The target is an SH3b domain-containing protein from Streptomyces termitum.

Target sequence: MAVKYYPVAPGYRLNVRSGPGTHYPVVRVLAEGATVPVHCQKPGEWVTGPYGTSCVWDSIGAGQYVSDSYVRTGSDGYVAPRCA

Starting nanobody, numbered sequentially: DVQLVESGGGLVQAGGSLRLSCAASGFTVSDYIMYWGRQAPGKGREWVSGISAGEDPTAYASSVKGRFTISRDNAKNTLYLQMNNLKPEDTALYYCVKNGNPYGTRIRSLYGNDYWGQGTQVTVSS

Folding the sequences together gives this model.
Amino acid sequence: MAVKYYPVAPGYRLNVRSGPGTHYPVVRVLAEGATVPVHCQKPGEWVTGPYGTSCVWDSIGAGQYVSDSYVRTGSDGYVAPRCA
Amino acid sequence: DVQLVESGGGLVQAGGSLRLSCAASGFTVSDYIMYWGRQAPGKGREWVSGISAGEDPTAYASSVKGRFTISRDNAKNTLYLQMNNLKPEDTALYYCVKNGNPYGTRIRSLYGNDYWGQGTQVTVSS
């Protein structure tokens, strides 16, 4: 199945972390207007963002995680498989 | 029919401990984000601690981190909050809360579509 891309909340730059939490190092920063491939999703650190308060983190590549609270998936549920 | 029954509140001296329980019926607690909220006299509702659907990651408000521990017993369909080193500012009506979506990923608002119990009173004397 093809990986779906979702936009980051309008007006935000978004930190990409090496793991599912803000205590993990930032490995890059997404510019405003970015879209991300959501490969899988898993619980991690709770973060409050424009789309609510969530413990879910989206894997957007190897060693690359963003908080789901900043990603406009159009859903309050999982939109990708759980990460292994 | 969804029901959340909180218990374990009471009067305790500062420095003491209490364990709150939330017996749930009408749904499986592990299918939902579950959390504890509280409301102190004259104040709005405040998120205290949460636990994810299906997994164990937990989170805490900064005011309670290191003192409170949320847990879930899936076999008993029950949510717990262990409260240690209690302070007078912890005095509040404590609510067990079920997120409205099965395997939900987000809490949109503490006052949204989530289901709140009737609460159990915790009073911490100095």

All structures, and every gain, loss or tie in binding described here, are computed rather than measured.

## Trial 1: T105P

Binder Thr105, in CDR3, hydrogen-bonds with target Ser54 and Asp76 and packs against Val56, Gly77 and Tyr78. If T105P goes ahead, the starting design is predicted to remain the better binder, so it stays the working design. The variant has no reliable pose. Proline lacks a backbone NH and may distort this hydrogen-bonded stretch.

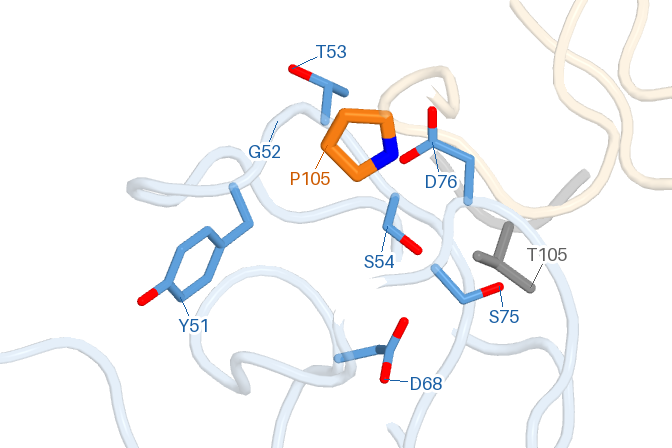
T105P overlaid on the earlier pose near target Ser54 and Asp76, with the old side chain gray, the new one orange and target residues blue. These views use one predicted model apiece and draw its polar contacts as dashes; a bond that most other predictions lack is treated as absent in the text.

## Trial 2: R106F

Binder Arg106, in CDR3, forms a salt bridge with target Asp68, hydrogen-bonds to Thr73 and the Asp68 and Val71 backbones, and rests against Tyr51. The R106F variant's predicted affinity is lower, and it is dropped. Its placement is uncertain, plausibly because phenylalanine supplies neither charge nor side-chain hydrogen bonds.

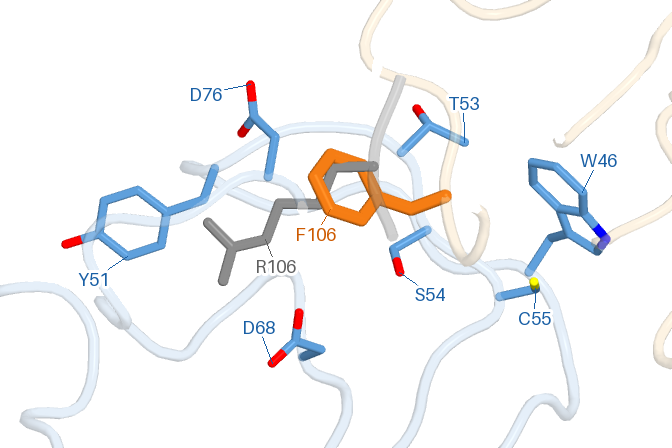
R106F overlaid on the earlier pose near target Tyr51 and Asp68.

## Trial 3: E55G and R106Q

Binder Glu55, in CDR2, has no stable target contact, while Arg106 holds its polar network. With E55G and R106Q, the binder is expected to bind worse, and neither is kept. No dependable pose emerges. Losing arginine's charge and reach is a likely cause, although the two mutations are not separated here.

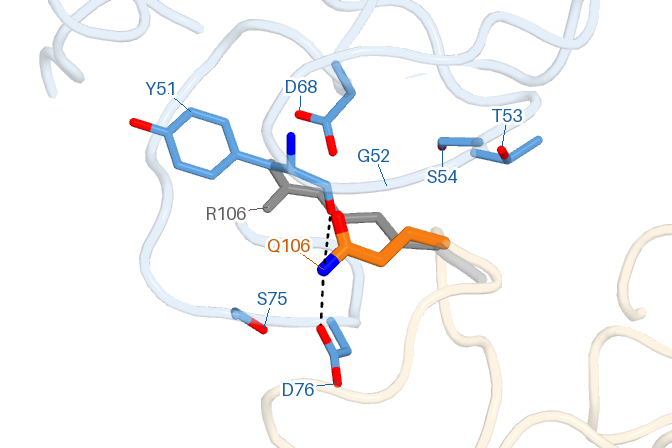
R106Q near target Tyr51, Asp68 and Asp76.

## Trial 4: G50P

Binder Gly50, in CDR2, only grazes target Trp46. Once G50P is introduced, the binder is predicted to bind more tightly, and this becomes the working design. Pro50 packs against Trp46, probably giving the indole a nonpolar surface that glycine cannot. Binder Trp47 also meets target Thr53, and binder Thr105 gains a hydrogen bond to the target's Gly77 backbone.

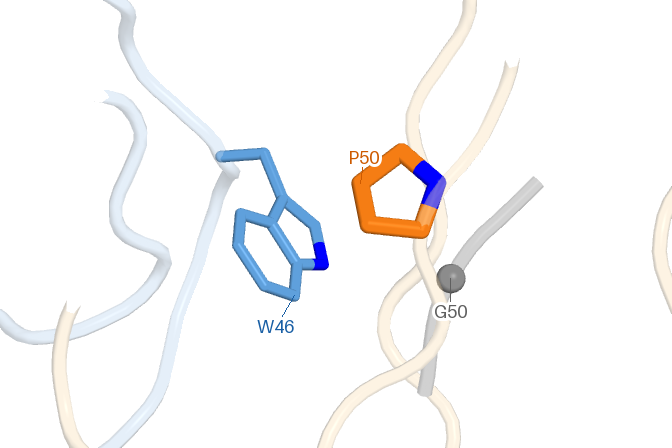
G50P beside target Trp46.

## Trial 5: P57S and T105G

Binder Pro57, in CDR2, makes a backbone hydrogen bond to target Trp46, and binder Thr105 engages target Ser54, Val56 and Asp76 through Tyr78. If P57S and T105G go ahead, the working design will be roughly matched in predicted binding, so it stands.

Ser57 keeps the Trp46 bond and adds one to the target's Gly44 backbone, while Gly105 makes only glancing contacts. Binder Asn101 now packs against target Gly77, and binder Arg106 forms a backbone hydrogen bond with target Asp76. These gains may offset the lost threonine contacts.

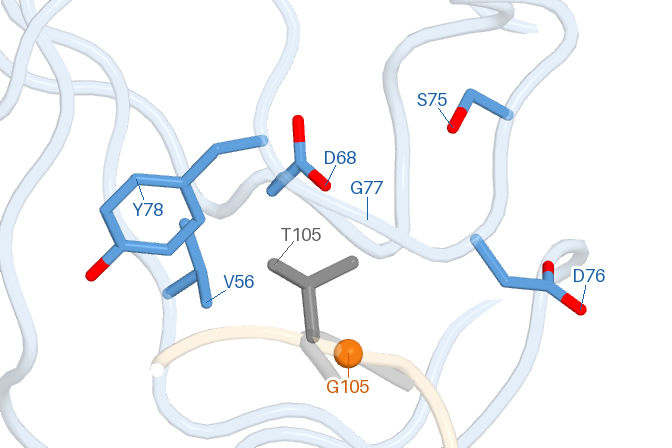
T105G near target Val56, Asp76, Gly77 and Tyr78.

## Trial 6: P57N, P102Y and T105G

Binder Pro57 and Thr105 start with the same contacts, and Pro102, in CDR3, has no persistent one. With P57N, P102Y and T105G, computed affinity is higher, and all three enter the working design.

Asn57 packs against target Gly44 and retains the Trp46 bond, Tyr102 brushes target Arg82, and Gly105 keeps a backbone bond to target Ser54. Binder Ile33 and Ser52 gain contact with target Cys55, and binder Asn101 with target Gly77. The fit may be closer overall, but no single mutation can be credited.

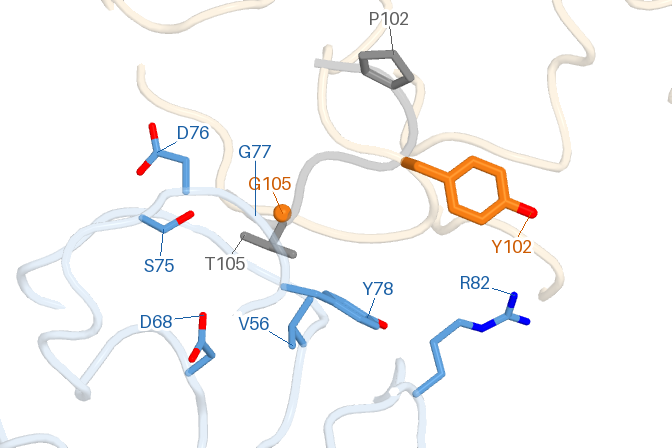
T105G and P102Y near target Asp76, Tyr78 and Arg82.

## Trial 7: R108K and Y111I

In CDR3, binder Arg108 packs against target Asp76 and forms a salt bridge with it, while Tyr111 has no lasting target contact. With R108K and Y111I, the binder ends up binding better in the model, and both are carried forward.

Lys108 preserves the salt bridge, and Ile111 stays off the interface. Binder Arg106 and Ile107 lose packing against target Ser54 and Thr53, respectively. The contacts do not explain this joint gain.

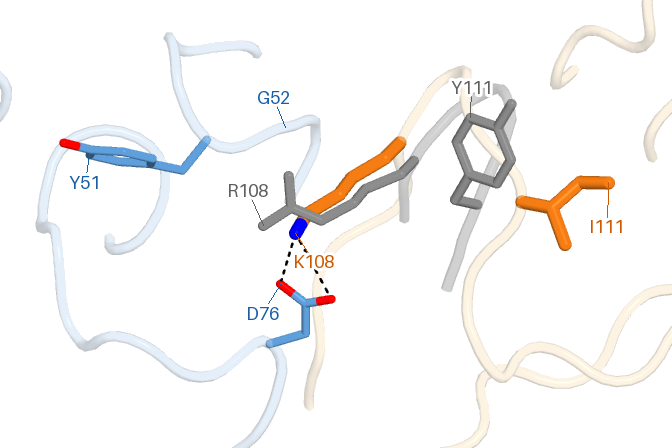
R108K and Y111I, with target Tyr51, Gly52 and Asp76.

## Trial 8: R106M

Binder Arg106 retains its network around target Asp68 and now also engages Ser75 and Asp76. Once R106M is introduced, the binder becomes much weaker by prediction, and arginine stays. Met106 packs against target Tyr51, Gly52, Ser54, Asp68 and Ser69 and keeps the backbone bond with Asp76. Packing apparently cannot replace the salt bridge and side-chain hydrogen bonds.

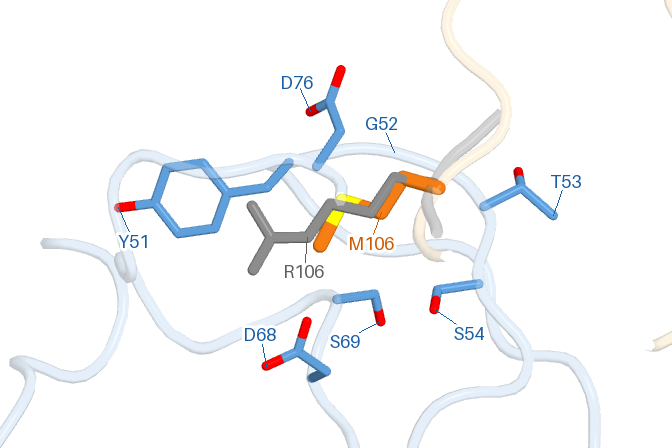
R106M among target Tyr51, Ser54, Asp68 and Ser69.

## Trial 9: K108Y

Binder Lys108 forms a salt bridge with target Asp76. If K108Y goes ahead, the working design is expected to remain the better binder, so lysine is retained. Tyr108 merely skims target Gly52. Binder Arg106 and Ile107 recover their earlier packing, but the missing charge pair probably matters more.

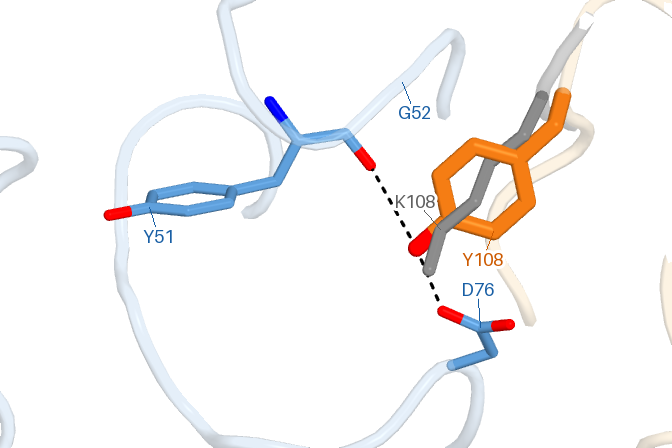
K108Y near target Gly52 and Asp76.

## Trial 10: N57K

Binder Asn57 lies against target Gly44 and makes a backbone hydrogen bond to Trp46. The N57K variant's modelled affinity is far lower, and it is discarded. Lys57 keeps the bond but loses the Gly44 packing. A long, charged side chain may fit poorly against this loop.

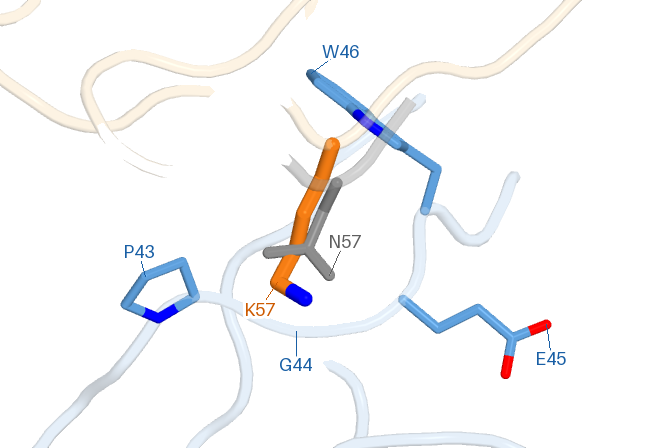
N57K beside target Gly44, Glu45 and Trp46.

## Trial 11: N57S

Binder Asn57 again starts against target Gly44 and Trp46. As for N57S, the binder is predicted to bind worse, and asparagine stays. Ser57 retains the Trp46 bond and trades packing against Gly44 for a hydrogen bond to its backbone. Asparagine seems to fill this space better than the smaller serine.

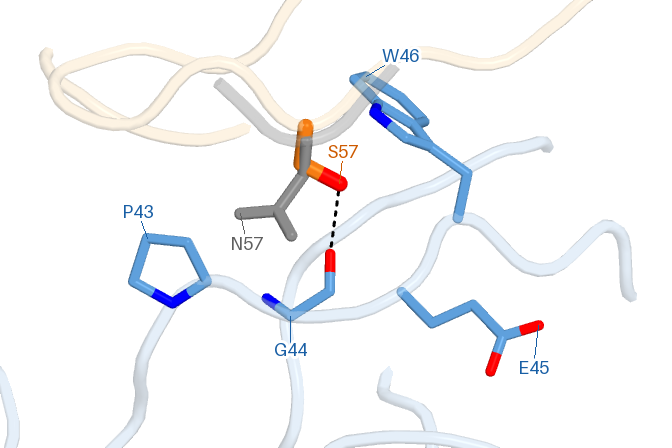
N57S beside target Gly44 and Trp46.

## Trial 12: R106Q

Binder Arg106 contacts target Tyr51, Asp68, Val71, Thr73, Ser75 and Asp76. Once R106Q is introduced alone, the binder is computed to be much weaker, and the mutation is rejected. The variant cannot be placed reliably. Glutamine can donate hydrogen bonds but is shorter and neutral, suggesting that polarity alone is insufficient.

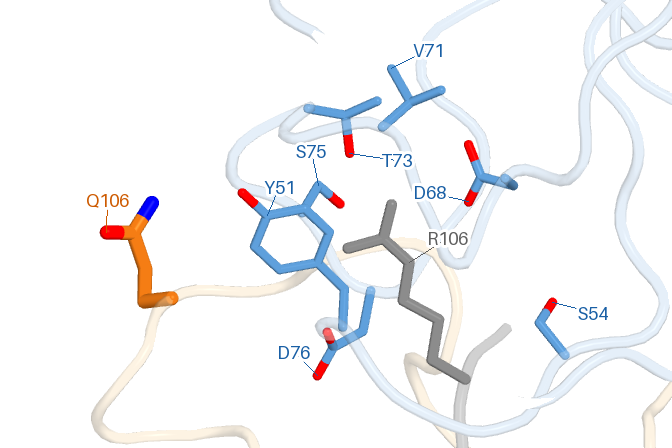
R106Q overlaid on the earlier pose near target Asp68, Val71 and Thr73.

## Trial 13: G100P

Binder Gly100, in CDR3, makes no sustained target contact. If G100P goes ahead, the working design will be outperformed in predicted binding, so the variant replaces it. Pro100 also stays clear of the target, and binder Arg106 loses its backbone bond with target Asp76. Contacts do not account for the gain; proline may stiffen the loop in a favorable shape.

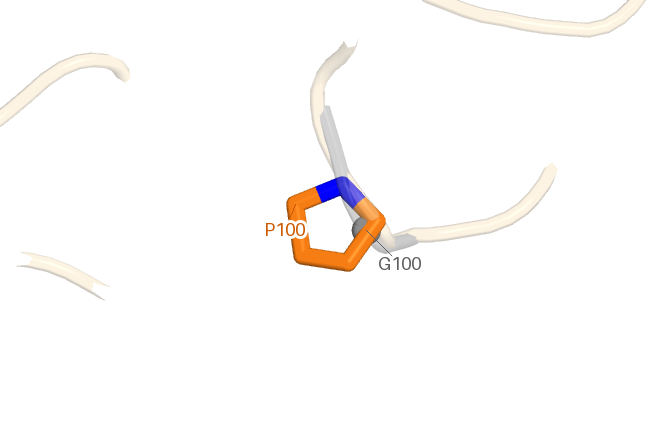
G100P, with no target residue close enough to be drawn.

## Trial 14: Y103D

Binder Tyr103, in CDR3, packs against target Pro43, Tyr78 and Arg82 and hydrogen-bonds to Arg82. The Y103D variant's predicted affinity is far lower, and tyrosine stays.

Asp103 forms a salt bridge with target Arg82 and a hydrogen bond to Tyr78, but the ring's packing is gone. Other contacts shift, with binder Ile33 and Ser52 leaving target Cys55. The new charge pair apparently cannot compensate for the aromatic surface.

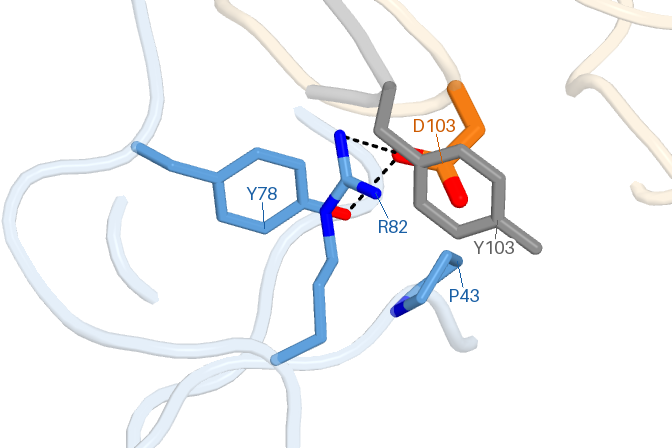
Y103D among target Pro43, Tyr78 and Arg82.

## Trial 15: Y103I

Binder Tyr103 again starts against target Pro43, Tyr78 and Arg82. With Y103I, the binder is expected to bind much worse, and the working design is unchanged. No trustworthy pose results. Hydrophobicity alone seems inadequate, as branched isoleucine lacks tyrosine's flat ring and hydroxyl.

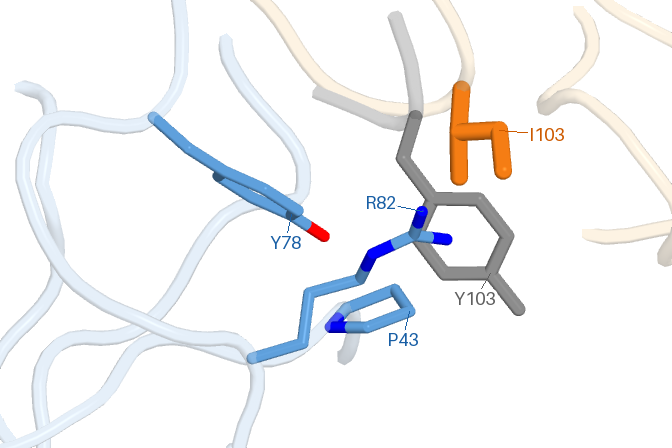
Y103I near target Pro43, Tyr78 and Arg82.

## Trial 16: I51E and N101D

Binder Ile51, in CDR2, lightly touches target Trp46, and binder Asn101 packs against target Asp76 and Gly77. Once I51E and N101D are introduced, predicted binding becomes far weaker, and neither is kept. The pose is uncertain. Glu51 may disturb the nanobody's own packing, or Asp101 may repel target Asp76; their effects cannot be separated.

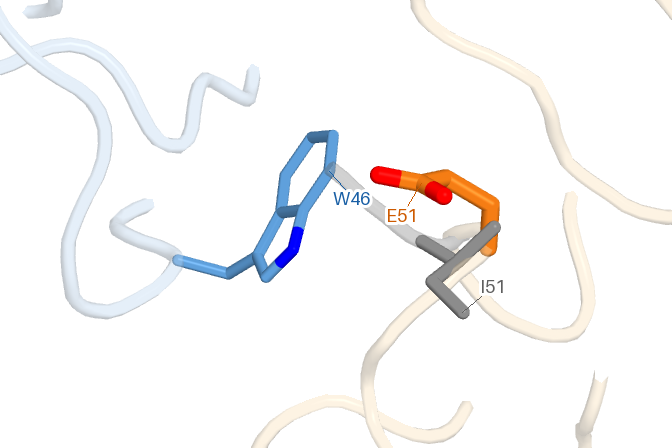
I51E overlaid on the earlier pose near target Trp46.

## Trial 17: E55Q

Binder Glu55 makes only marginal contact with target Pro43. If E55Q goes ahead, the working design will be about matched in computed binding, so it is retained. Gln55 touches Pro43 just as lightly, suggesting that charge matters little at this edge.

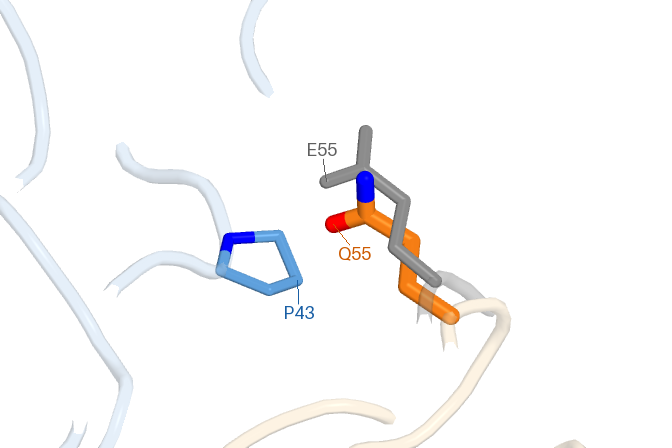
E55Q near target Pro43.

## The final design

The best design overall carries G50P, P57N, G100P, P102Y, T105G, R108K and Y111I. It is predicted to bind far better than the starting nanobody, with a confidently modelled interface.

Final sequence: DVQLVESGGGLVQAGGSLRLSCAASGFTVSDYIMYWGRQAPGKGREWVSPISAGEDNTAYASSVKGRFTISRDNAKNTLYLQMNNLKPEDTALYYCVKNPNYYGGRIKSLIGNDYWGQGTQVTVSS

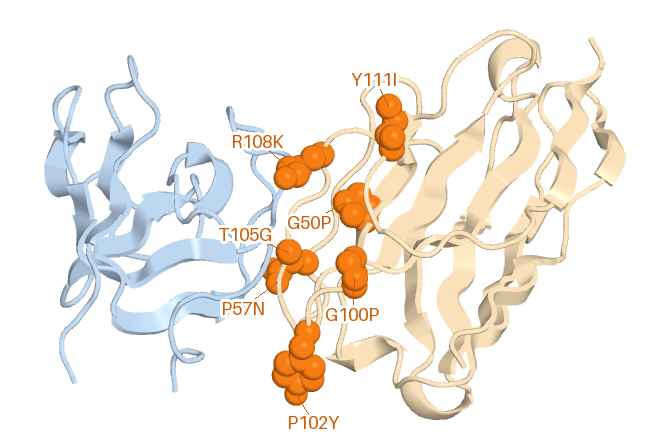
The final complex, with the target pale blue, the binder pale orange and side chains that differ from the start as orange spheres.

## What the target wants

In CDR3, the predictions favor arginine at binder position 106, reaching target Asp68 and nearby hydrogen-bond acceptors, and a positive side chain at 108 for target Asp76. They favor tyrosine at 103 against target Pro43, Tyr78 and Arg82. Binder Tyr102 also hydrogen-bonds to Arg82 in the final model, although its contribution is not isolated. Binder Gly105 and Ile107 make backbone bonds to target Ser54 and Thr53, and proline is favored at 100, away from the interface.

Around target Trp46, the models favor nonpolar packing from binder Ile33, Pro50, Ala59 and Ile107, with asparagine at 57 against target Gly44.

They disfavor neutral replacements at binder positions 106 and 108, loss of the ring at 103, proline at 105, lysine or serine in place of Asn57, and acidic residues introduced together at 51 and 101.